Q: Which surface does this minibinder cover on its target, an acetyltransferase from Bacilli?

Target sequence: MILHTERLTLLSCTPKALETYAASGYSYGPHIESFLEDLAIDPELHGWGVWLVIHTEENRMIGDMGFKDRPNTEKEVEVGYGIFPDYQNRGYATEGLKALIKWAFQIKGVHVIKADCQTDNLPPKRVLAKVGMQLSYQQNRLDYWILKKDSCQ

Starting binder: MLSRKQKKFIKLLALLLVDFSEEEAEKLFRKIVENNDFELIRKIARAKGYTGWGENQFSHVDDFSDFSIDDLAELFLKEHRRVVRLKRRKKKR

In silico complex, binder last:
């Protein structure tokens, strides 16, 4: 699966996609290996895990983002993201996450986007607010954010 | 009995701790879960130099209050042995 934005190409992660775009010197977290193992067993996870964030003009991976799992029985998904240090503070996280959220709402079955972050971790708060999420509650030093499909008063 | 989310947390933690010996990994697992020690997870992830989403993959320690820590440690060690074996195979190739 591929999504395009003004400056980004978002590519649902596969072993081949990672081999193509893995950049020397980046240390990827355990979530990518875990997702690829799960994807090999369950192809229906495609799109509901890791997406590579590719800078289109540079044709290089600048981060990753996506979903922690497929929608639950309440049609809810959790999102996460991370942009490599040299590309931070340029609006890429917001741009990419907006496209993923739009895609998730257009896929039948998603009603709610959720995210959490540590209360003292400020950069995620700006990104989550800019993509339209609202702070729902705070508990145990975590901020919990929510965005409902077609959210209105 | 373990939820999908709880199983995933154990798997991710086994991968985070893949470079530790089995004995050290078990001690870290028990400390993290018994003490709800998210700061220890953060310290280990930072030491590995993860970037991108991997730096923020863990936001908290999942709730395991309904389970025996000894049973959880056994499950974790099974997963740790599995991921260590996979890493050794990749090194050979």
């Amino acid at each position: 699966m591929i999504l395009h934005t003004e400056r980004l190409t978002l590519l649902s992660c596969t072993p081949k996609a990672l081999e193509t775009y893995a950049a020397s010197g980046y240390s990827y977290g355990p979530h990518i290996e875990s997702f690829l193992e799960d994807l090999a067993i369950d192809p229906e996870l495609h799109g509901w895990g890791v997406w590579l964030v590719i800078h289109t003009e540079e044709n290089r991976m600048i981060g990753d983002m996506g979903f922690k799992d497929r929608p639950n029985t309440e049609k809810e998904v959790e999102v996460g993201y991370g942009i490599f240090p040299d590309y931070q503070n340029r609006g890429y996280a917001t741009e990419g996450l907006k496209a993923l959220i739009k895609w998730a709402f257009q896929i039948k079955g998603v009603h709610v986007i959720k995210a959490d972050c540590q209360t003292d971790n400020l950069p995620p708060k700006r990104v989550l607010a800019k993509v339209g999420m609202q702070l729902s509650y705070q508990q145990n030093r975590l901020d919990y954010w929510i965005l409902k499909k077609d959210s209105c008063q | 009995m373990l939820s999908r989310k709880q199983k995933k947390f154990i798997k991710l933690l086994a991968l985070l701790l893949v470079d530790f010996s089995e004995e050290e990994a078990e001690k870290l697992f028990r400390k993290i879960v018994e003490n709800n020690d998210f700061e220890l997870i953060r310290k280990i992830a930072r030491a590995k130099g993860y970037t991108g989403w991997g730096e923020n993959q863990f936001s908290h320690v999942d709730d395991f209050s309904d389970f025996s820590i000894d049973d959880l440690a056994e499950l974790f060690l099974k997963e740790h042995r599995r991921v260590v074996r996979l890493k050794r195979r990749k090194k050979k190739r």

A: Its first helix lies along the target helix carrying P30, H31, E33, S34, E37 and D38, while a long binder loop reaches the target strands around D64, Y81 and D116. All structures and outcomes here come from comparing computed models of the interface, not from measurement.

Q: With the starting binder as the current lead, where does R4->F + Q57->D + K90->M land?

A: Far below it, by prediction. Binder R4 and K90 lose their salt bridges to target D69 and E33, and neither hydrophobic replacement finds a steady partner. In the binder loop, D57 only grazes target H31, where glutamine rested. Lost charge pairing may explain part of the drop.

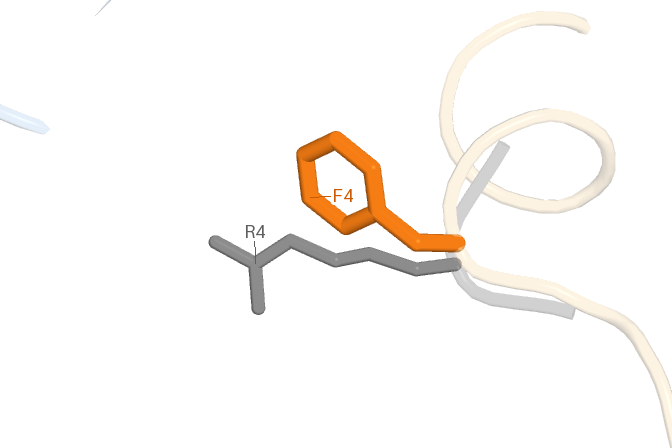
R4->F, with the old binder overlaid on the new pose and no target residue near enough to draw; close-ups show old side chains gray, new ones orange and target residues blue. Only one of the repeated predictions is pictured each time, with dashes for its possible hydrogen bonds; some don't hold up in repeat predictions, and the text doesn't count them.

Q: Could K11->S + F38->T + S59->N give the binder a tighter hold?

A: No, a looser hold is predicted. Binder K11, in the first helix, pairs with target E37 and D38 and hydrogen-bonds to S34; the short, neutral serine does none of this. Binder T38 leaves target Q118, while N59 keeps the hydrogen bond to target D116. The missing positive charge is a plausible cause.

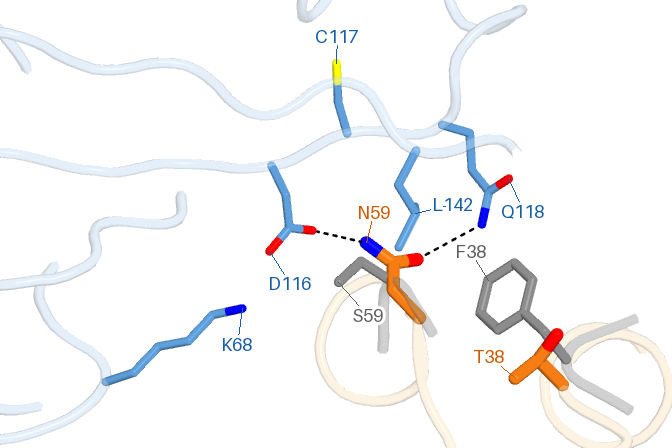
S59->N + F38->T, with target K68, D116, Q118 and L142.

Q: Is binding better after T51->H + H60->F, or not?

A: Not better; it is predicted to be worse. Binder H51 still lies against target F84 and P85 and adds Y26, but the backbone hydrogen bond to target S27 disappears. Further along the loop, F60 loses histidine's contact with target L142.

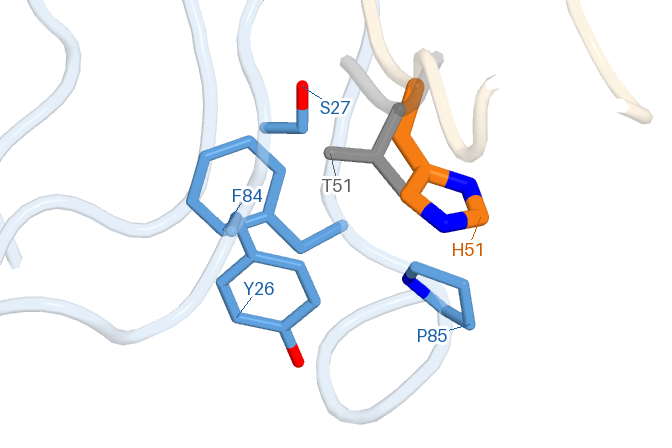
T51->H, with target Y26, S27, F84 and P85.

Q: Should F38->Q + W53->F + L86->I bind worse than the current lead?

A: No, it is expected to bind about the same, so the lead stays. Binder F53 touches the same target residues as tryptophan, including H31, M65, F67 and Y81, and its backbone bonds to Y81 instead of D64. A smaller aromatic ring apparently can fill this site. Binder Q38 loses target Q118, and position 86 remains at the margin.

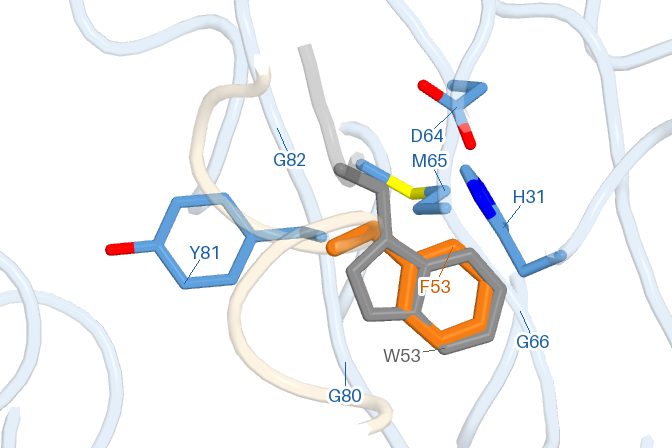
W53->F, with target H31, D64, M65, G66, G80 and Y81.

Q: Where does L12->K + Y50->G + G52->F land relative to the current lead?

A: Far below it in the predictions. The substitutions put a charge where binder L12 meets target P30 and H31, remove the ring lying along target S27 to P30, and replace a loop glycine with something bulky. Any of these could hurt, but no reliable pose emerges to show new contacts.

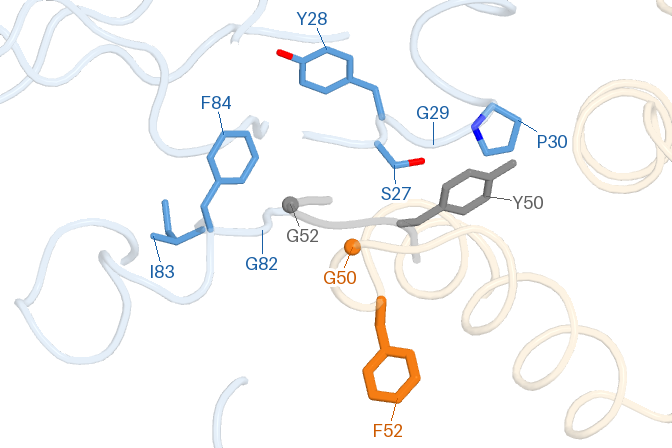
G52->F + Y50->G, overlaid on the earlier design's pose, with target S27 to P30 and G82 to F84.

Q: Could K8->Y + L12->N + L15->V tighten the hold?

A: No, the modelled hold is looser, and the pose shifts. Binder Y8 trades a hydrogen bond to the target K68 backbone for one to D38, and binder N12 adds one to target S34. The smaller V15 keeps target P30 but loses E33 and S34. The new polar contacts seem not to repay the reduced hydrophobic cover.

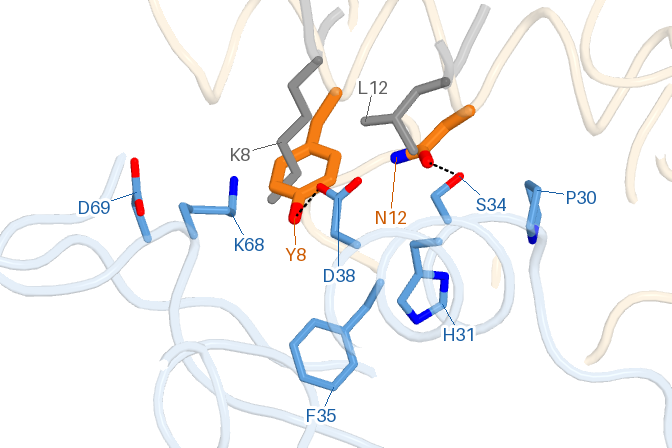
K8->Y + L12->N, with target P30, H31, S34, D38 and K68.

Q: Is binding better after Y50->T + T51->V?

A: No, it is predicted to be far worse. Binder Y50 originally spans target S27 to P30, and T51 sits against target F84 and P85. The variant's pose is too uncertain to read, though threonine presumably cannot cover what the broad tyrosine ring does.

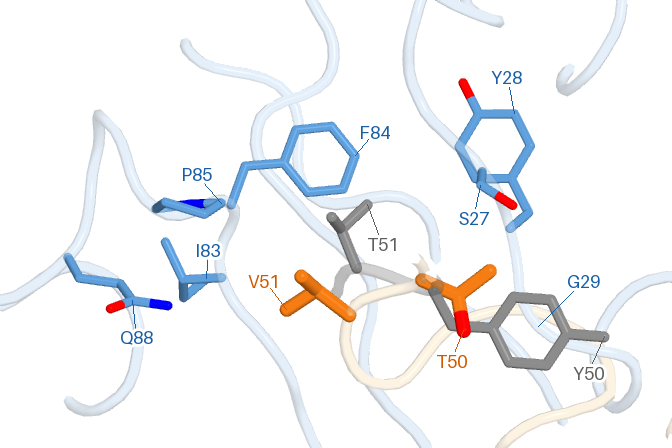
T51->V + Y50->T, overlaid on the earlier design's pose, with target S27, Y28, G29, F84 and P85.

Q: Should L15->R + Y50->K + W53->F bind worse than the current lead?

A: Yes, worse, by prediction. Binder R15 gains salt bridges to target E33 and E37, but binder K11 loses its own to E37. K50 hydrogen-bonds to target S27 and Y28 while covering less of that loop. F53 now reaches only target H31, so phenylalanine's fit seems to depend on the accompanying substitutions.

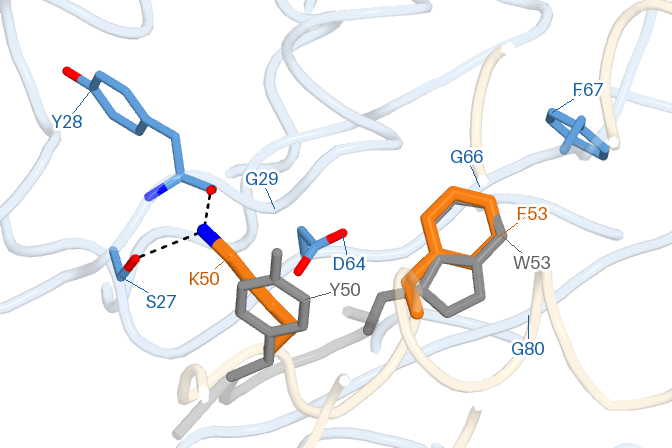
W53->F + Y50->K, with target S27, Y28, G29, D64, G66 and F67.

Q: Where does R4->E + Q57->N land?

A: Below the current lead, as computed. Reversing the charge at binder position 4 removes the salt bridge to target D69, and glutamate forms no steady pair with nearby target R70. Binder N57 adds a hydrogen bond to target H31, but binder K8 and W53 lose theirs to target K68 and D64.

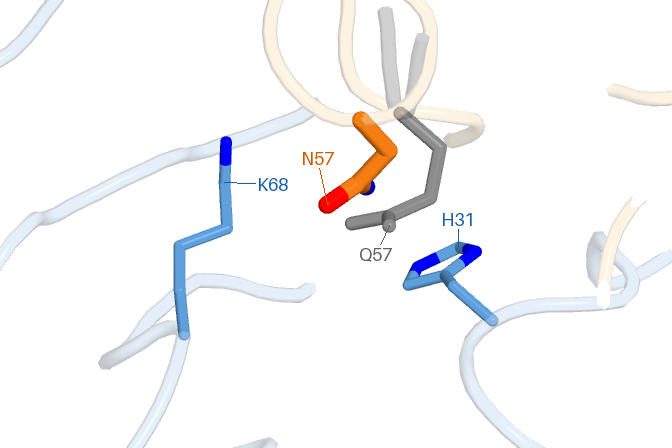
Q57->N, with target H31 and K68.

Q: Could K11->R + L15->R give a tighter hold?

A: Yes, a tighter hold is predicted, and this design becomes the current lead. Binder R15 keeps leucine's packing against target P30, E33 and S34 and adds salt bridges to E33 and E37. Binder R11 retains only the bridge to target D38. Between them, the arginines pair with all three acids, which may explain the gain.

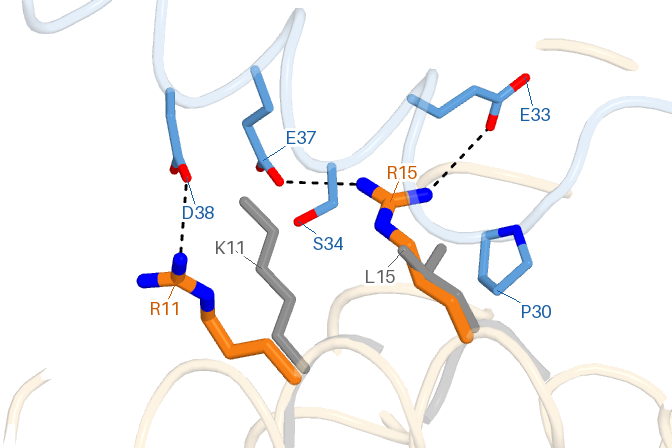
L15->R + K11->R, with target P30, E33, S34, E37 and D38.

Q: Is binding better after L12->I + R15->L + H60->R, or not?

A: Better, yes, in the predictions, so this is the current lead. The pose shifts, and binder I12 touches target S34 as well as P30 and H31. Restoring L15 gives up two salt bridges, but binder R11 now engages target S34 and E37 too. R60 rests on target L142, as histidine did. No single substitution can be credited.

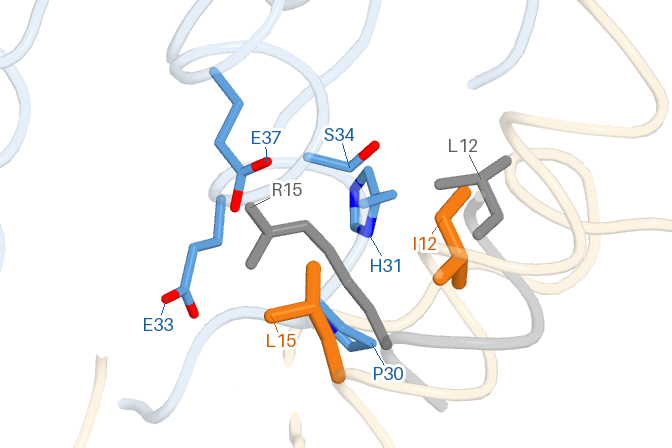
R15->L + L12->I, with target P30, H31, E33, S34 and E37.

Q: Should R11->V + G52->A bind worse than that lead?

A: Yes, it is expected to bind far worse. Valine only brushes target S34 and E37, losing arginine's hydrogen bonds and its salt bridges to E37 and D38. Binder A52, like glycine, hardly meets the target, though it might restrict the loop's shape. The pose also moves.

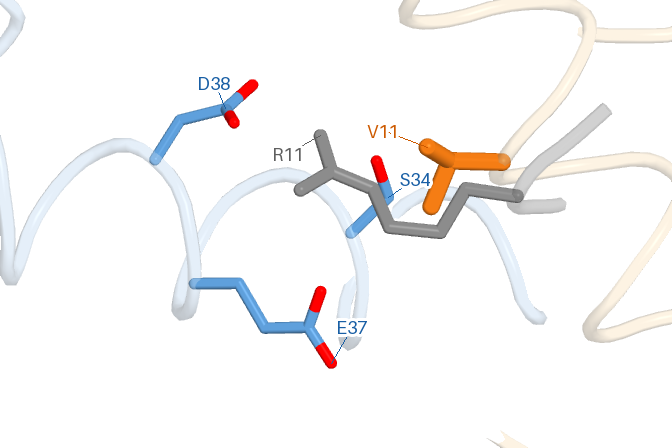
R11->V, with target S34, E37 and D38.

Q: Where does I12->N + F38->T + S59->H land?

A: Below the current lead, by prediction. Binder N12 hydrogen-bonds to target S34 but gives up isoleucine's packing on P30 and H31, rings that probably suit a nonpolar neighbor. Binder T38 loses target Q118, while H59 preserves serine's contacts with target D116 and Q118.

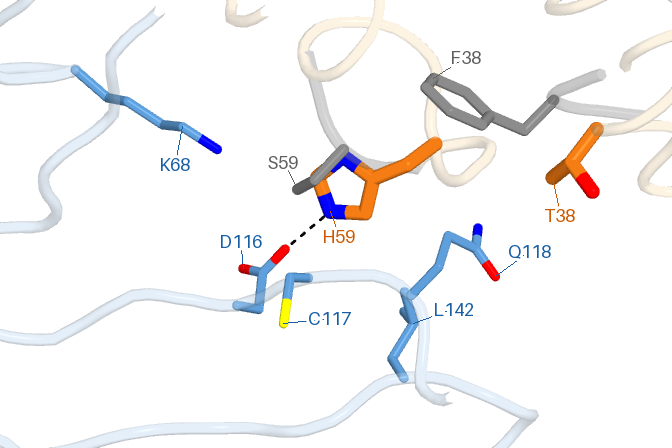
S59->H + F38->T, with target K68, D116, Q118 and L142.

Q: Could R11->M + Q57->I tighten the hold?

A: No, the modelled hold is far looser, with a shifted pose. Binder M11 still lies against target S34 and E37 but cannot form salt bridges, suggesting that length alone is insufficient here. Binder I57 touches target P30 and H31 and loses glutamine's hydrogen bonds to target D64.

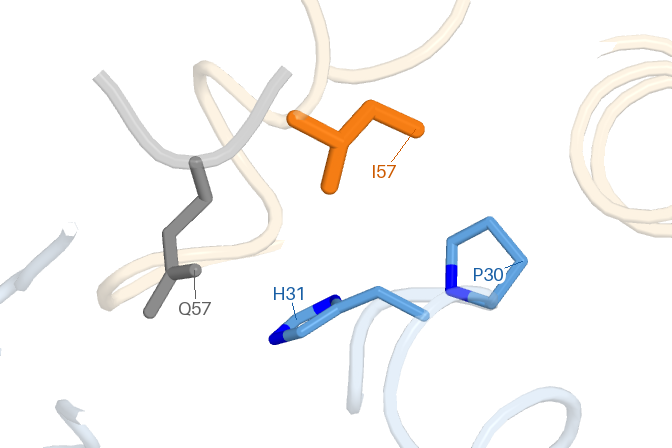
Q57->I, with the old binder overlaid on the new pose, beside target P30 and H31.

Q: Is binding better after K5->R + R11->Q?

A: No, it is predicted to be worse. Binder R5 keeps a salt bridge to target E78 but approaches the positively charged target K68. Binder Q11 hydrogen-bonds to target S34 and E37, yet these neutral bonds apparently do not replace arginine's charge pairing.

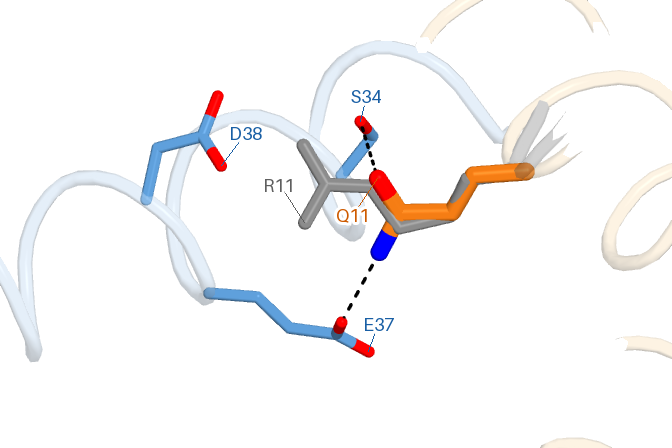
R11->Q, with target S34, E37 and D38.

Q: Should N56->V + Q57->N + R82->S bind worse than the current lead?

A: Yes, far worse, as computed. Binder V56 keeps target Y81 and adds G80, but the shorter N57 loses glutamine's packing and its bonds to target D64. In the binder's fourth helix, S82 drops the salt bridge to target E37. Binder R11 also loses its hydrogen bonds to target S34, so the losses span loop and helices.

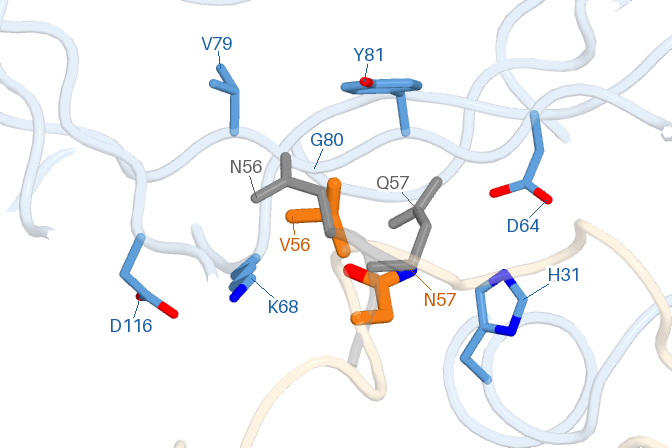
Q57->N + N56->V, with target H31, D64, K68, G80 and Y81.

Q: Where does F38->I + Q57->V + L86->K land?

A: Above the current lead in the predictions, and it is carried forward. Binder K86 forms salt bridges with target E33 and E37, where leucine barely reached. V57 keeps only target H31, while binder W53 regains its packing and backbone hydrogen bond with target D64. I38 leaves target Q118. The added charge pairs and restored tryptophan contacts plausibly outweigh the losses.

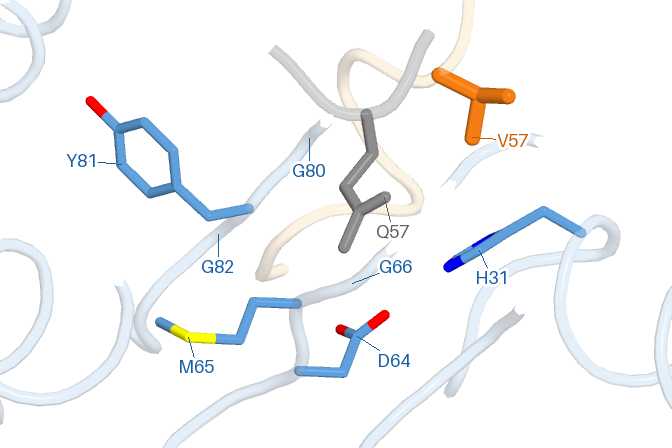
Q57->V, with target H31, D64, M65, G66, G80 and Y81.

Q: Which design is best overall?

A: That last one, which is predicted to bind far better than the start. It carries K11->R + L12->I + F38->I + Q57->V + H60->R + L86->K, and its interface is modelled with confidence.

Final binder: MLSRKQKKFIRILALLLVDFSEEEAEKLFRKIVENNDIELIRKIARAKGYTGWGENVFSRVDDFSDFSIDDLAELFLKEHRRVVRKKRRKKKR

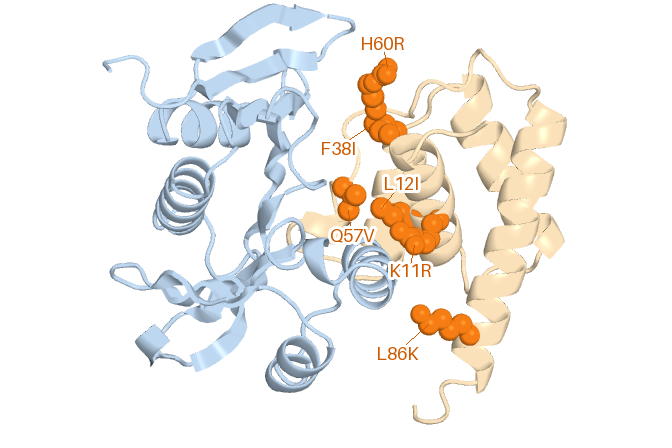
The whole final complex, target pale blue and binder pale orange, with side chains that differ from the start as orange spheres.

Q: What does this target want from a binder?

A: The predictions favor positive charge facing target E33, E37 and D38, supplied by binder R11, R82 and K86, with binder R4 and K8 beside target D69. They favor nonpolar packing from binder position 12 onto target P30 and H31, with leucine or arginine workable at binder position 15.

In the binder loop, they favor Y50 along target S27 to P30 and an aromatic ring at 53 against the target strands, where tryptophan stays seated more consistently than phenylalanine. Binder position 57 follows no simple rule: valine appears in the best design, but isoleucine, asparagine and aspartate appear in poorer ones.

The changes to avoid, judging by predicted binding, are a neutral residue at binder position 11, a polar one at 12, and removal of R4, Y50 or R82. Since every design combines substitutions, each preference remains an inference.